# Designing a minibinder against a Streptomyces Immunity 7 family protein

The target is an Immunity 7 family protein from an unclassified Streptomyces.

Target sequence: MYEFHGWFGISEDPYEDDAQSLRSGVEELRARIGTVQWSSSCKVVLDVFNGLPVVTAAGQTNHKGYEAEQLDELVAYIARRFPGSWGLLHDRSDEGDLPNADNAFRVRVMRRGGESRSASIPSSRRAIR

Starting binder sequence: EIKVEEIDGDYYISDDDYTAPTIVGNSLTWYLTDDGQDYRLVVTYYFDDNGDDKVQIVITELN

This is the structural model for those sequences.
């Protein structure tokens, strides 16, 4: 079983977008999403919320395969073509092919400008053994 | 045991049992169970007072 849940705010520039360029880029991205044959158990869509274009992705498949590969390619495309974008993508495979221990899930982070930044974990002391 | 690891800017969370997350604004929210105790895990993407991108992870024990 493979599952994913996430969102990306879409932006061409980490500081300020040109509205016309972004509208055109959003249509390119919508078309790119539409070229993928997503299974009926998956939903990957681009919508605009209060002027912000957002890709929302959620789905589940029996095995990690085609959709996982297409999702990875889409995330890479967004990071390259829309370098101002940001967001979170959870995924999980019960086939033990993530880089950490079994029974783990991943939260991927898209950061503006492509540079990773360490998170603060201020409430890890609330975790109970 | 709920464990959180950061590898190359991404987060890996391990636990015994959990539900699929819900997207809530700039957050992903899970409900987890570990050794009979229920928890809520919230991962939030936000911009701090300096405008820098941050990710916050909050684990809250539920009664």

Every structure and binding change here comes from a model's prediction of each variant's interface, not from measurement.

## Round 1: F47E

The loop mutation F47E is expected to hurt. Binder F47 rests against target W86 and R112. Glutamate forms a salt bridge with R112 but gives up W86, and the backbone of binder G51 loses its hydrogen bond to R112. The new charge pair apparently cannot replace the aromatic packing. The starting design remains the parent sequence, on which the next mutation is made.

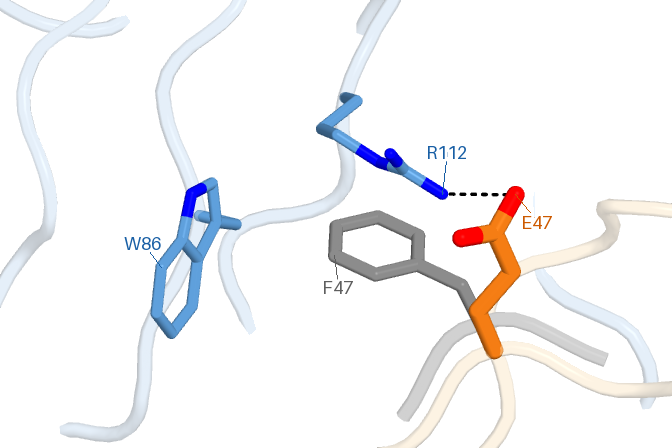
F47E near target W86 and R112, with the old side chain gray, the new one orange and target residues blue. Dashes in these pictures mark polar contacts in a single prediction; the text goes by what most predictions agree on, which may be fewer bonds.

## Round 2: Y45L

Y45L, in strand 5, is predicted to be harmless but no improvement. Tyrosine touches target W7, W86, L88 and V109, while leucine keeps W86 and L88 and adds G87. A smaller hydrophobic side chain seems sufficient for this largely nonpolar patch. The parent sequence keeps Y45.

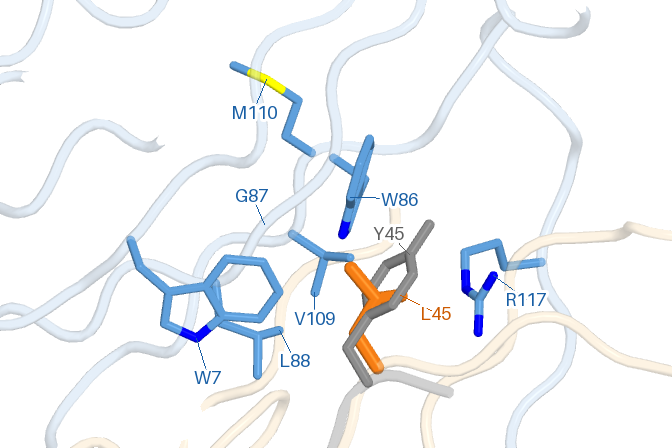
Y45L among target W7, W86, G87, L88 and V109.

## Round 3: G25S

The calculation disfavors G25S, a loop mutation. Glycine and serine both merely graze target W7, so the contacts do not explain the result. Glycine can adopt backbone angles that strain other residues, and this loop may need that freedom. G25 stays.

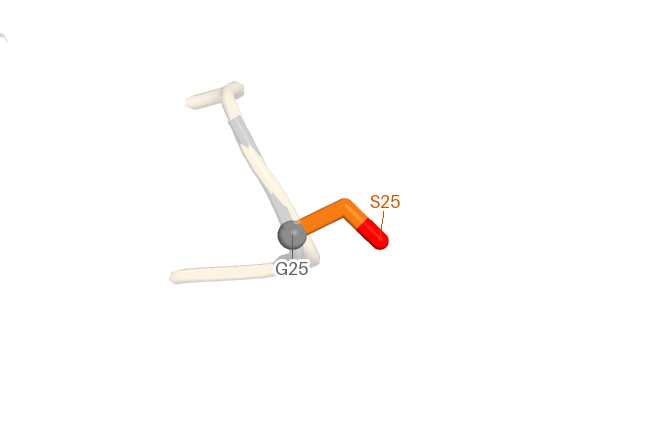
G25S, with no target residue close enough to be drawn.

## Round 4: E61I

E61I, in strand 6, is predicted to be very harmful and is dropped. Binder E61 has no consistent contact with the target, yet with isoleucine the model cannot place the binder reliably. No lost contact accounts for this; replacing a charge with a hydrophobic group may affect the binder itself.

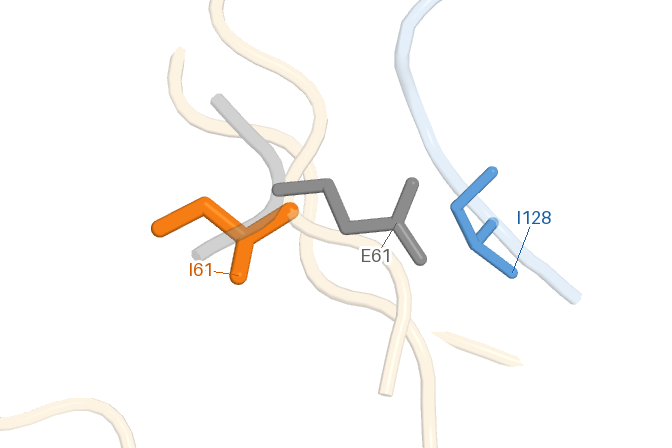
E61I laid onto the parent sequence's pose, near target I128.

## Round 5: D10E

In strand 2, D10E is inferior by the score. Aspartate lies against target R108 and hydrogen bonds to the backbone of target V109. Glutamate, one methylene longer, forms salt bridges with target R106 and R108 but loses that hydrogen bond. Precise reach to the backbone appears to matter more than added charge pairs, and D10 is retained.

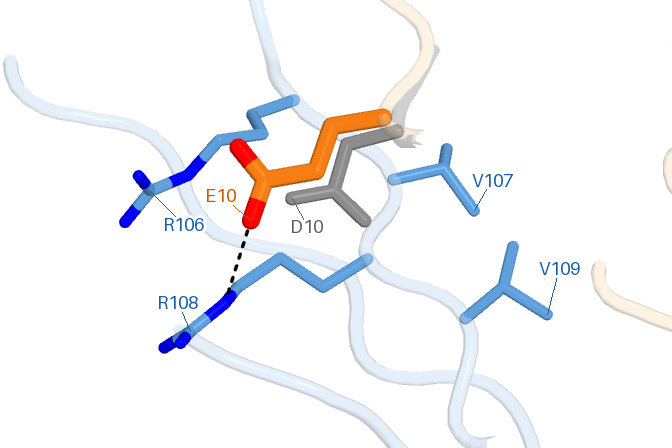
D10E beside target R106, V107, R108 and V109.

## Round 6: V4T/Y12N/I23Y

V4T/Y12N/I23Y, spanning strands 1, 2 and 3, is strongly disfavored by the calculation. In the parent sequence, V4 has no stable target contact, Y12 lies on target P99, N100 and R106, and I23 meets target G6 and W7. The variant has no dependable binding arrangement. Losing the broad ring of binder Y12 is a plausible cause, but the mutations cannot be separated, and none is kept.

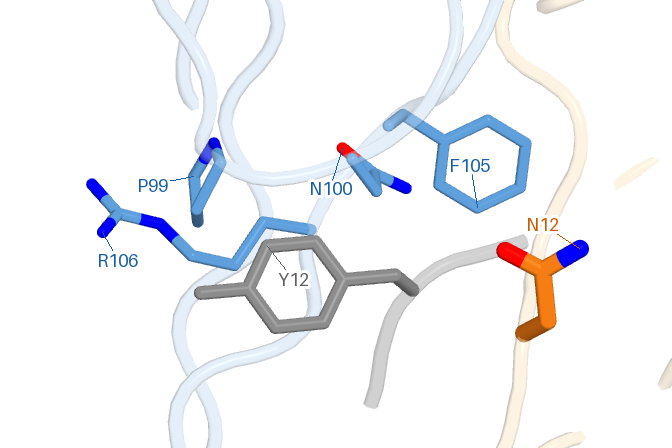
Y12N laid onto the parent sequence's pose, with target P99, N100, F105 and R106.

## Round 7: W30F

The strand 4 mutation W30F is expected to help. Both rings contact target H90, F105 and V107. Elsewhere, binder D16 gains a backbone hydrogen bond to target R92 and contact with target N103, and binder Y18 gains a hydrogen bond to H90. Binder S14 and L41 lose their packing against target A104 and F105, respectively. The smaller ring may let the nearby loop settle while still covering the patch. W30F enters the parent sequence.

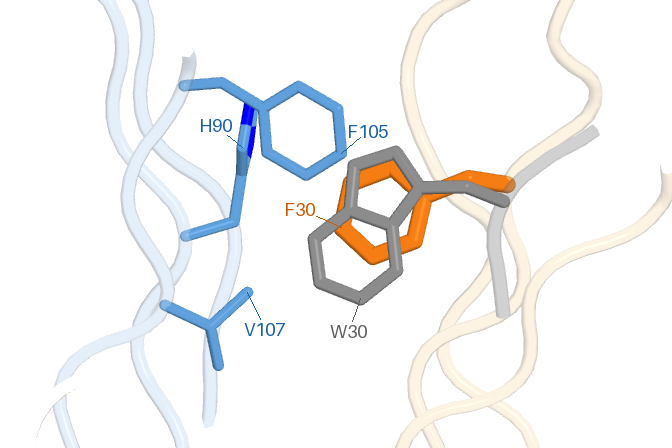
W30F against target H90, F105 and V107.

## Round 8: S14T/F47E/K54E

Together, S14T/F47E/K54E are predicted to be harmful. Binder position 14, in strand 2, only brushes target N103 and A104 either way, and position 54, in strand 6, makes no lasting contact. Binder E47 again trades target W86 for a salt bridge with target R112. Round 1 makes F47E the leading suspect, although the others may contribute. The parent sequence is unchanged.

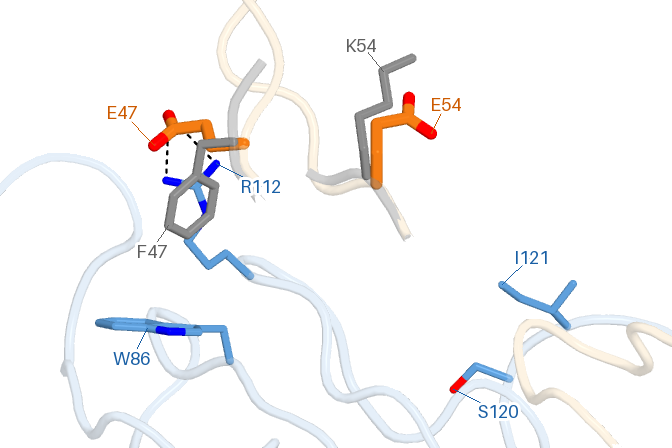
F47E and K54E with target W86, R112, S120 and I121.

## Round 9: G9Q/I23H/G25L

G9Q/I23H/G25L is far inferior by the score and is discarded. Beforehand, the backbone of binder G9 hydrogen bonds to target R111, binder I23 touches target G6 and W7, and binder G25 skims W7. Afterward, the binder's placement is uncertain. Replacing two loop glycines could strain the backbone, though the strand 3 histidine may also be responsible.

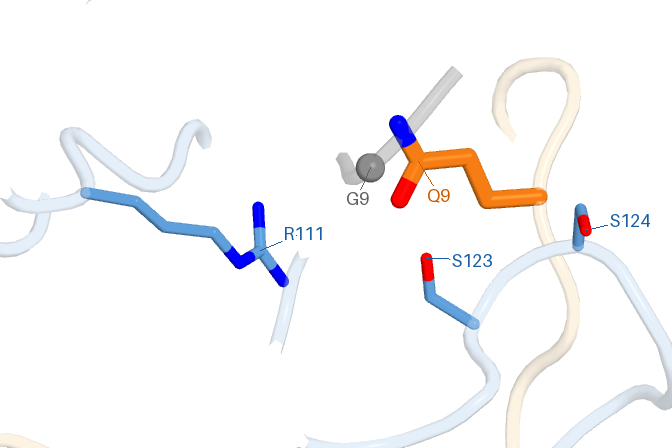
G9Q laid onto the parent sequence's pose, near target R111, S123 and S124.

## Round 10: D10W

D10W is expected to hurt badly. The strand 2 aspartate contacts target R108 and the backbone of target V109, whereas the tryptophan variant yields no reliable complex. Taken with D10E, this suggests that the site suits a short hydrogen bond acceptor. D10 stays.

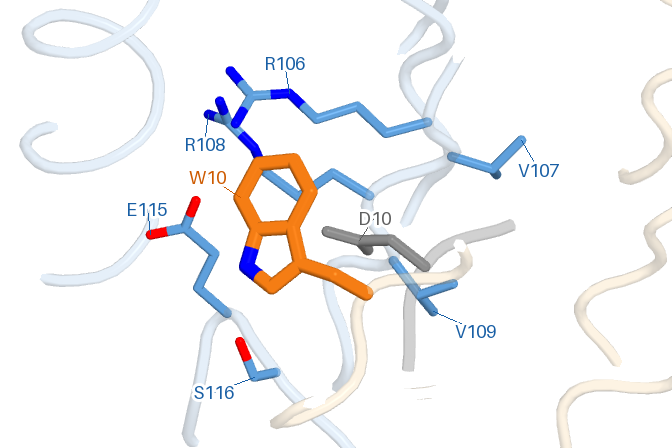
D10W with target R106, R108, V109, E115 and S116.

## Round 11: Y45L

Made on the parent sequence carrying F30, Y45L is neither favored nor disfavored by the calculation. Leucine again holds target W86 and L88, exchanging target W7 and V109 for G87. Binder D15 loses its backbone pairing with target N103, while binder Y12 and D53 gain contacts with target N100 and R111, respectively. These changes seem to balance, and Y45 remains.

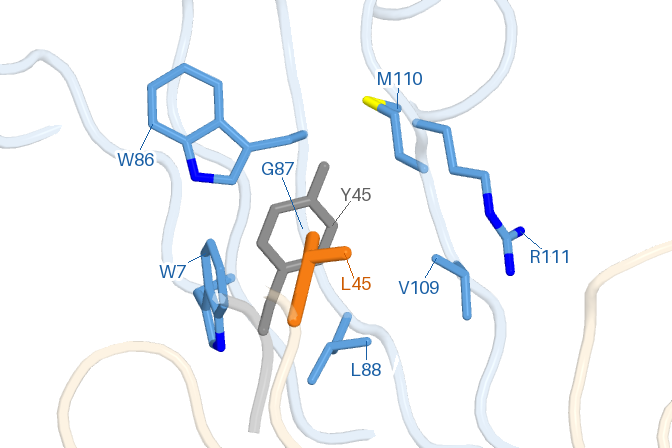
Y45L surrounded by target W7, W86, G87, L88 and V109.

## Round 12: G25F

The calculation strongly disfavors G25F. Where glycine hardly reaches target W7, phenylalanine contacts target F49 and V54. However, binder Y12 loses target P99, and binder D16 loses its interactions with target R92 and N103. Since even serine is disfavored here, the loop probably depends on glycine's flexibility or small size. G25 is retained.

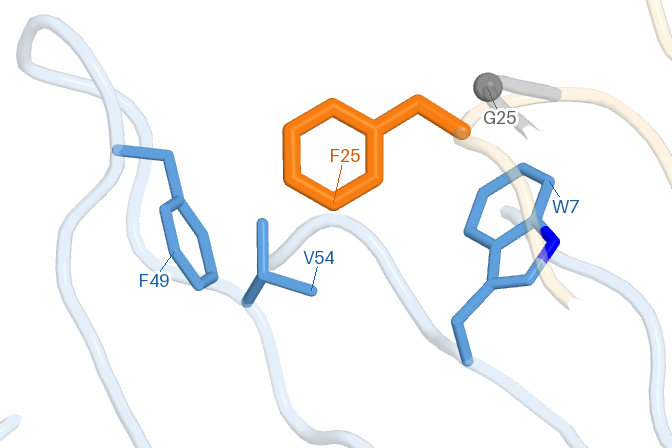
G25F near target W7, F49 and V54.

## Round 13: D15E/Y45D/D52S

The combination D15E/Y45D/D52S is inferior by the score. Binder loop position 15 loses its backbone pairing with target N103. Binder D45 hydrogen bonds to the backbone of target G87 and keeps L88, but abandons target W7, W86 and V109. Binder loop position 52 stays marginal, near target R112. Putting a charge on the nonpolar patch is a likely cost, though it is not tested alone. Nothing is carried forward.

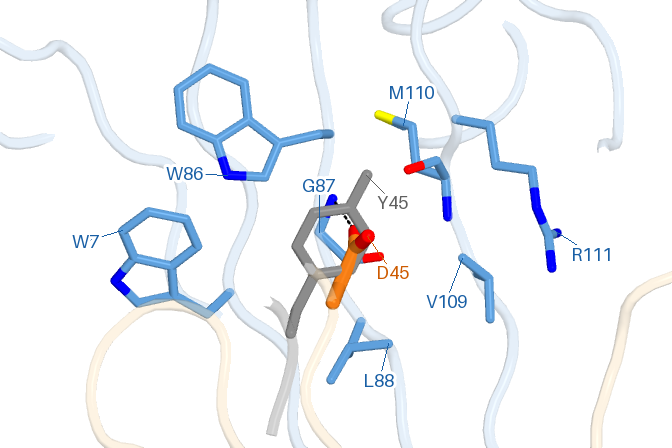
Y45D among target W7, W86, G87, L88 and V109.

## Round 14: K54E

On its own, K54E is predicted to make little difference. Neither lysine nor glutamate at this strand 6 position engages the target consistently, which may be why reversing the charge is tolerated. This also points away from K54E as the cause in round 8. The parent sequence keeps K54.

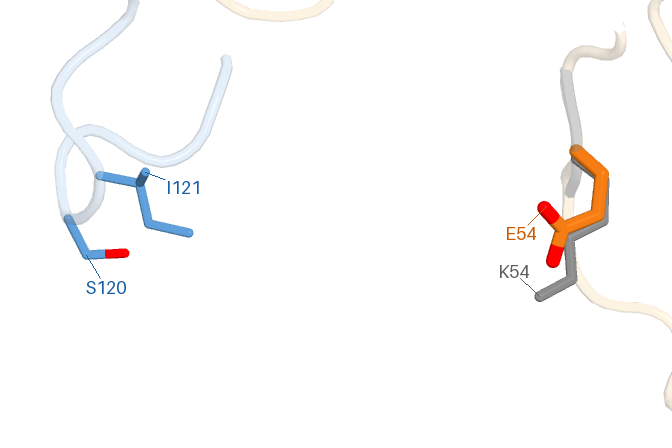
K54E with target S120 and I121.

## Round 15: I13T/S14T/D16E

I13T/S14T/D16E, in strand 2 and the following loop, is predicted to be very harmful. Binder I13 pairs with the backbone of target F105 and packs against that residue, binder S14 is peripheral, and binder D16 engages target R92 and N103. The model finds no convincing placement for the variant. A polar threonine beside F105 or a longer acid in the loop could each be at fault. All three mutations are dropped.

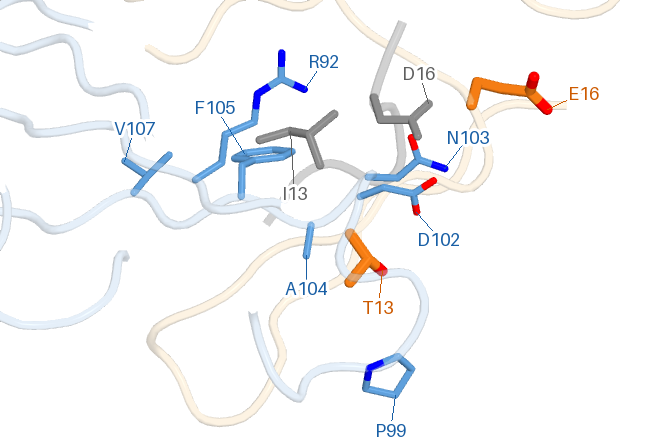
I13T and D16E laid onto the parent sequence's pose, with target R92, N103, A104 and F105.

## Round 16: D15P

The calculation favors the loop mutation D15P. Aspartate makes a backbone hydrogen bond with target N103; proline, which has no amide hydrogen, instead rests on target F105. The backbone of binder D16 now bonds to N103 in place of target R92, and binder Y12 loses target P99. Proline may both stiffen the loop and supply nonpolar surface for F105. D15P joins W30F in the parent sequence.

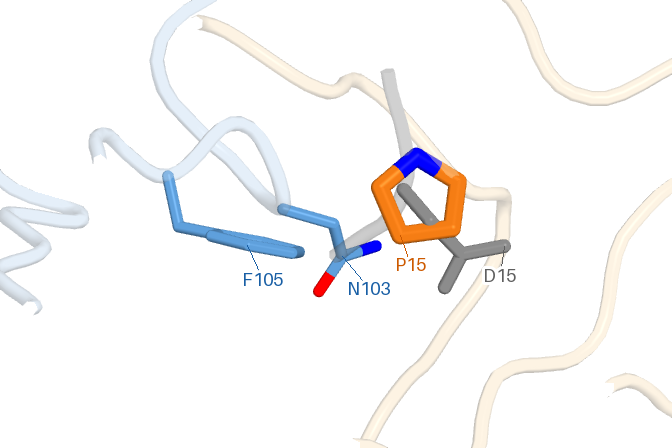
D15P beside target N103 and F105.

## Round 17: Y18H/I23R/G51S

Y18H/I23R/G51S is superior by the score. In its loop, binder H18 preserves tyrosine's hydrogen bond to target H90 and its packing with target H90, R92 and F105. Binder R23, in strand 3, keeps target W7 but loses G6. Binder loop residue S51 lacks glycine's backbone hydrogen bond to target R112.

The binder also shifts: its E5 gains a salt bridge with target R125 and its I7 reaches target N100, while its P15 leaves F105. The gain may come from this repositioning, and no single mutation can be credited. All three enter the parent sequence.

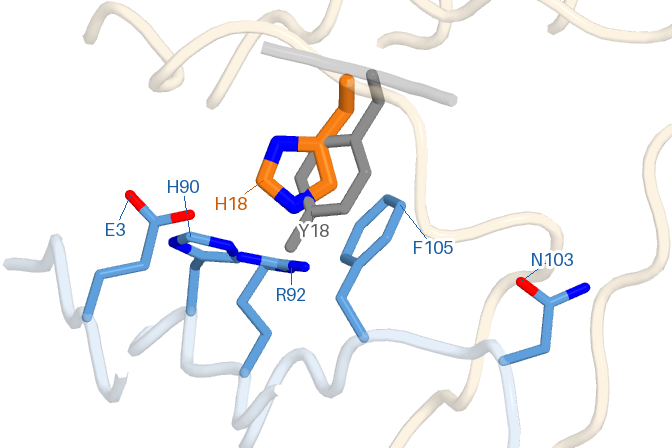
Y18H with target H90, R92, N103 and F105.

## Round 18: E6R/D8Y/I13V

E6R/D8Y/I13V is expected to hurt severely. Binder E6, in strand 1, makes a backbone hydrogen bond and a salt bridge with target R126. Binder D8, in the next loop, touches target S123 and hydrogen bonds to the backbone of target S124. The binder moves, and neither replacement holds a contact, while binder V13 retains isoleucine's interactions with target F105. Repulsion between arginines and the lost aspartate bonds are plausible causes, but neither is isolated. The variant is discarded.

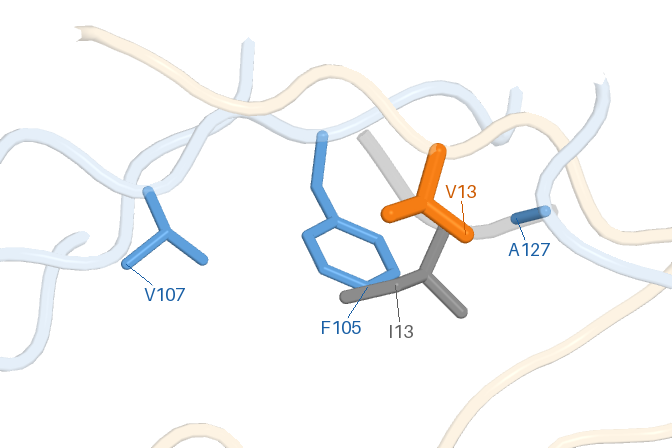
I13V near target F105, V107 and A127.

## The final design

The best design comes from round 17 and carries D15P/Y18H/I23R/W30F/G51S. It is far superior to the start by the score, and its interface is predicted with confidence.

Final binder sequence: EIKVEEIDGDYYISPDDHTAPTRVGNSLTFYLTDDGQDYRLVVTYYFDDNSDDKVQIVITELN

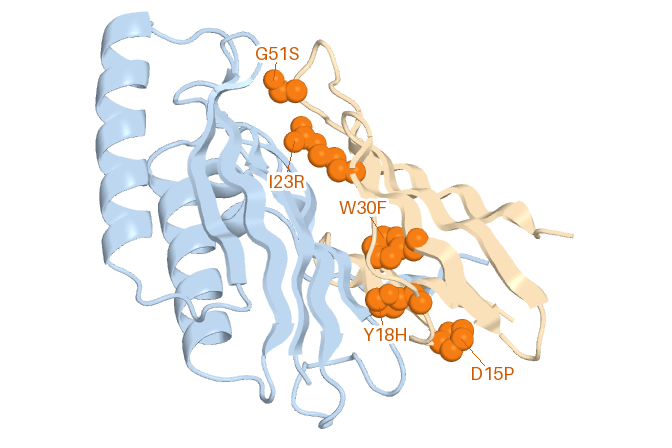
The final complex, with the target pale blue, the binder pale orange and side chains that differ from the start as orange spheres.

## What this target wants from a binder

The predictions favor backbone pairing along two target segments. Binder Y11 and I13 pair with target V107 and F105, while binder V4, E6 and D8 pair with target I128, R126 and S124. At binder position 10, they prefer a short aspartate that bonds to the backbone of target V109.

They also favor nonpolar cover for two patches. Over target H90, F105 and V107, phenylalanine is preferred to tryptophan at binder position 30, with a hydrogen bonding ring nearby at 18 and proline at 15. Around target W86 and L88, binder position 45 accepts tyrosine or leucine, and 47 does better with phenylalanine than glutamate. Binder acids E5, E6, D16 and D53 meet target R125, R126, R92 and R112, respectively, although none of these pairs is tested alone.

The predictions argue against trading aromatic packing or a backbone hydrogen bond for a salt bridge, enlarging binder D10, replacing binder G25, or putting isoleucine at binder position 61. Less certainly, because the evidence comes from combined mutations, they discourage an acid at binder position 45 and the loss of binder E6, D8, G9 or Y12.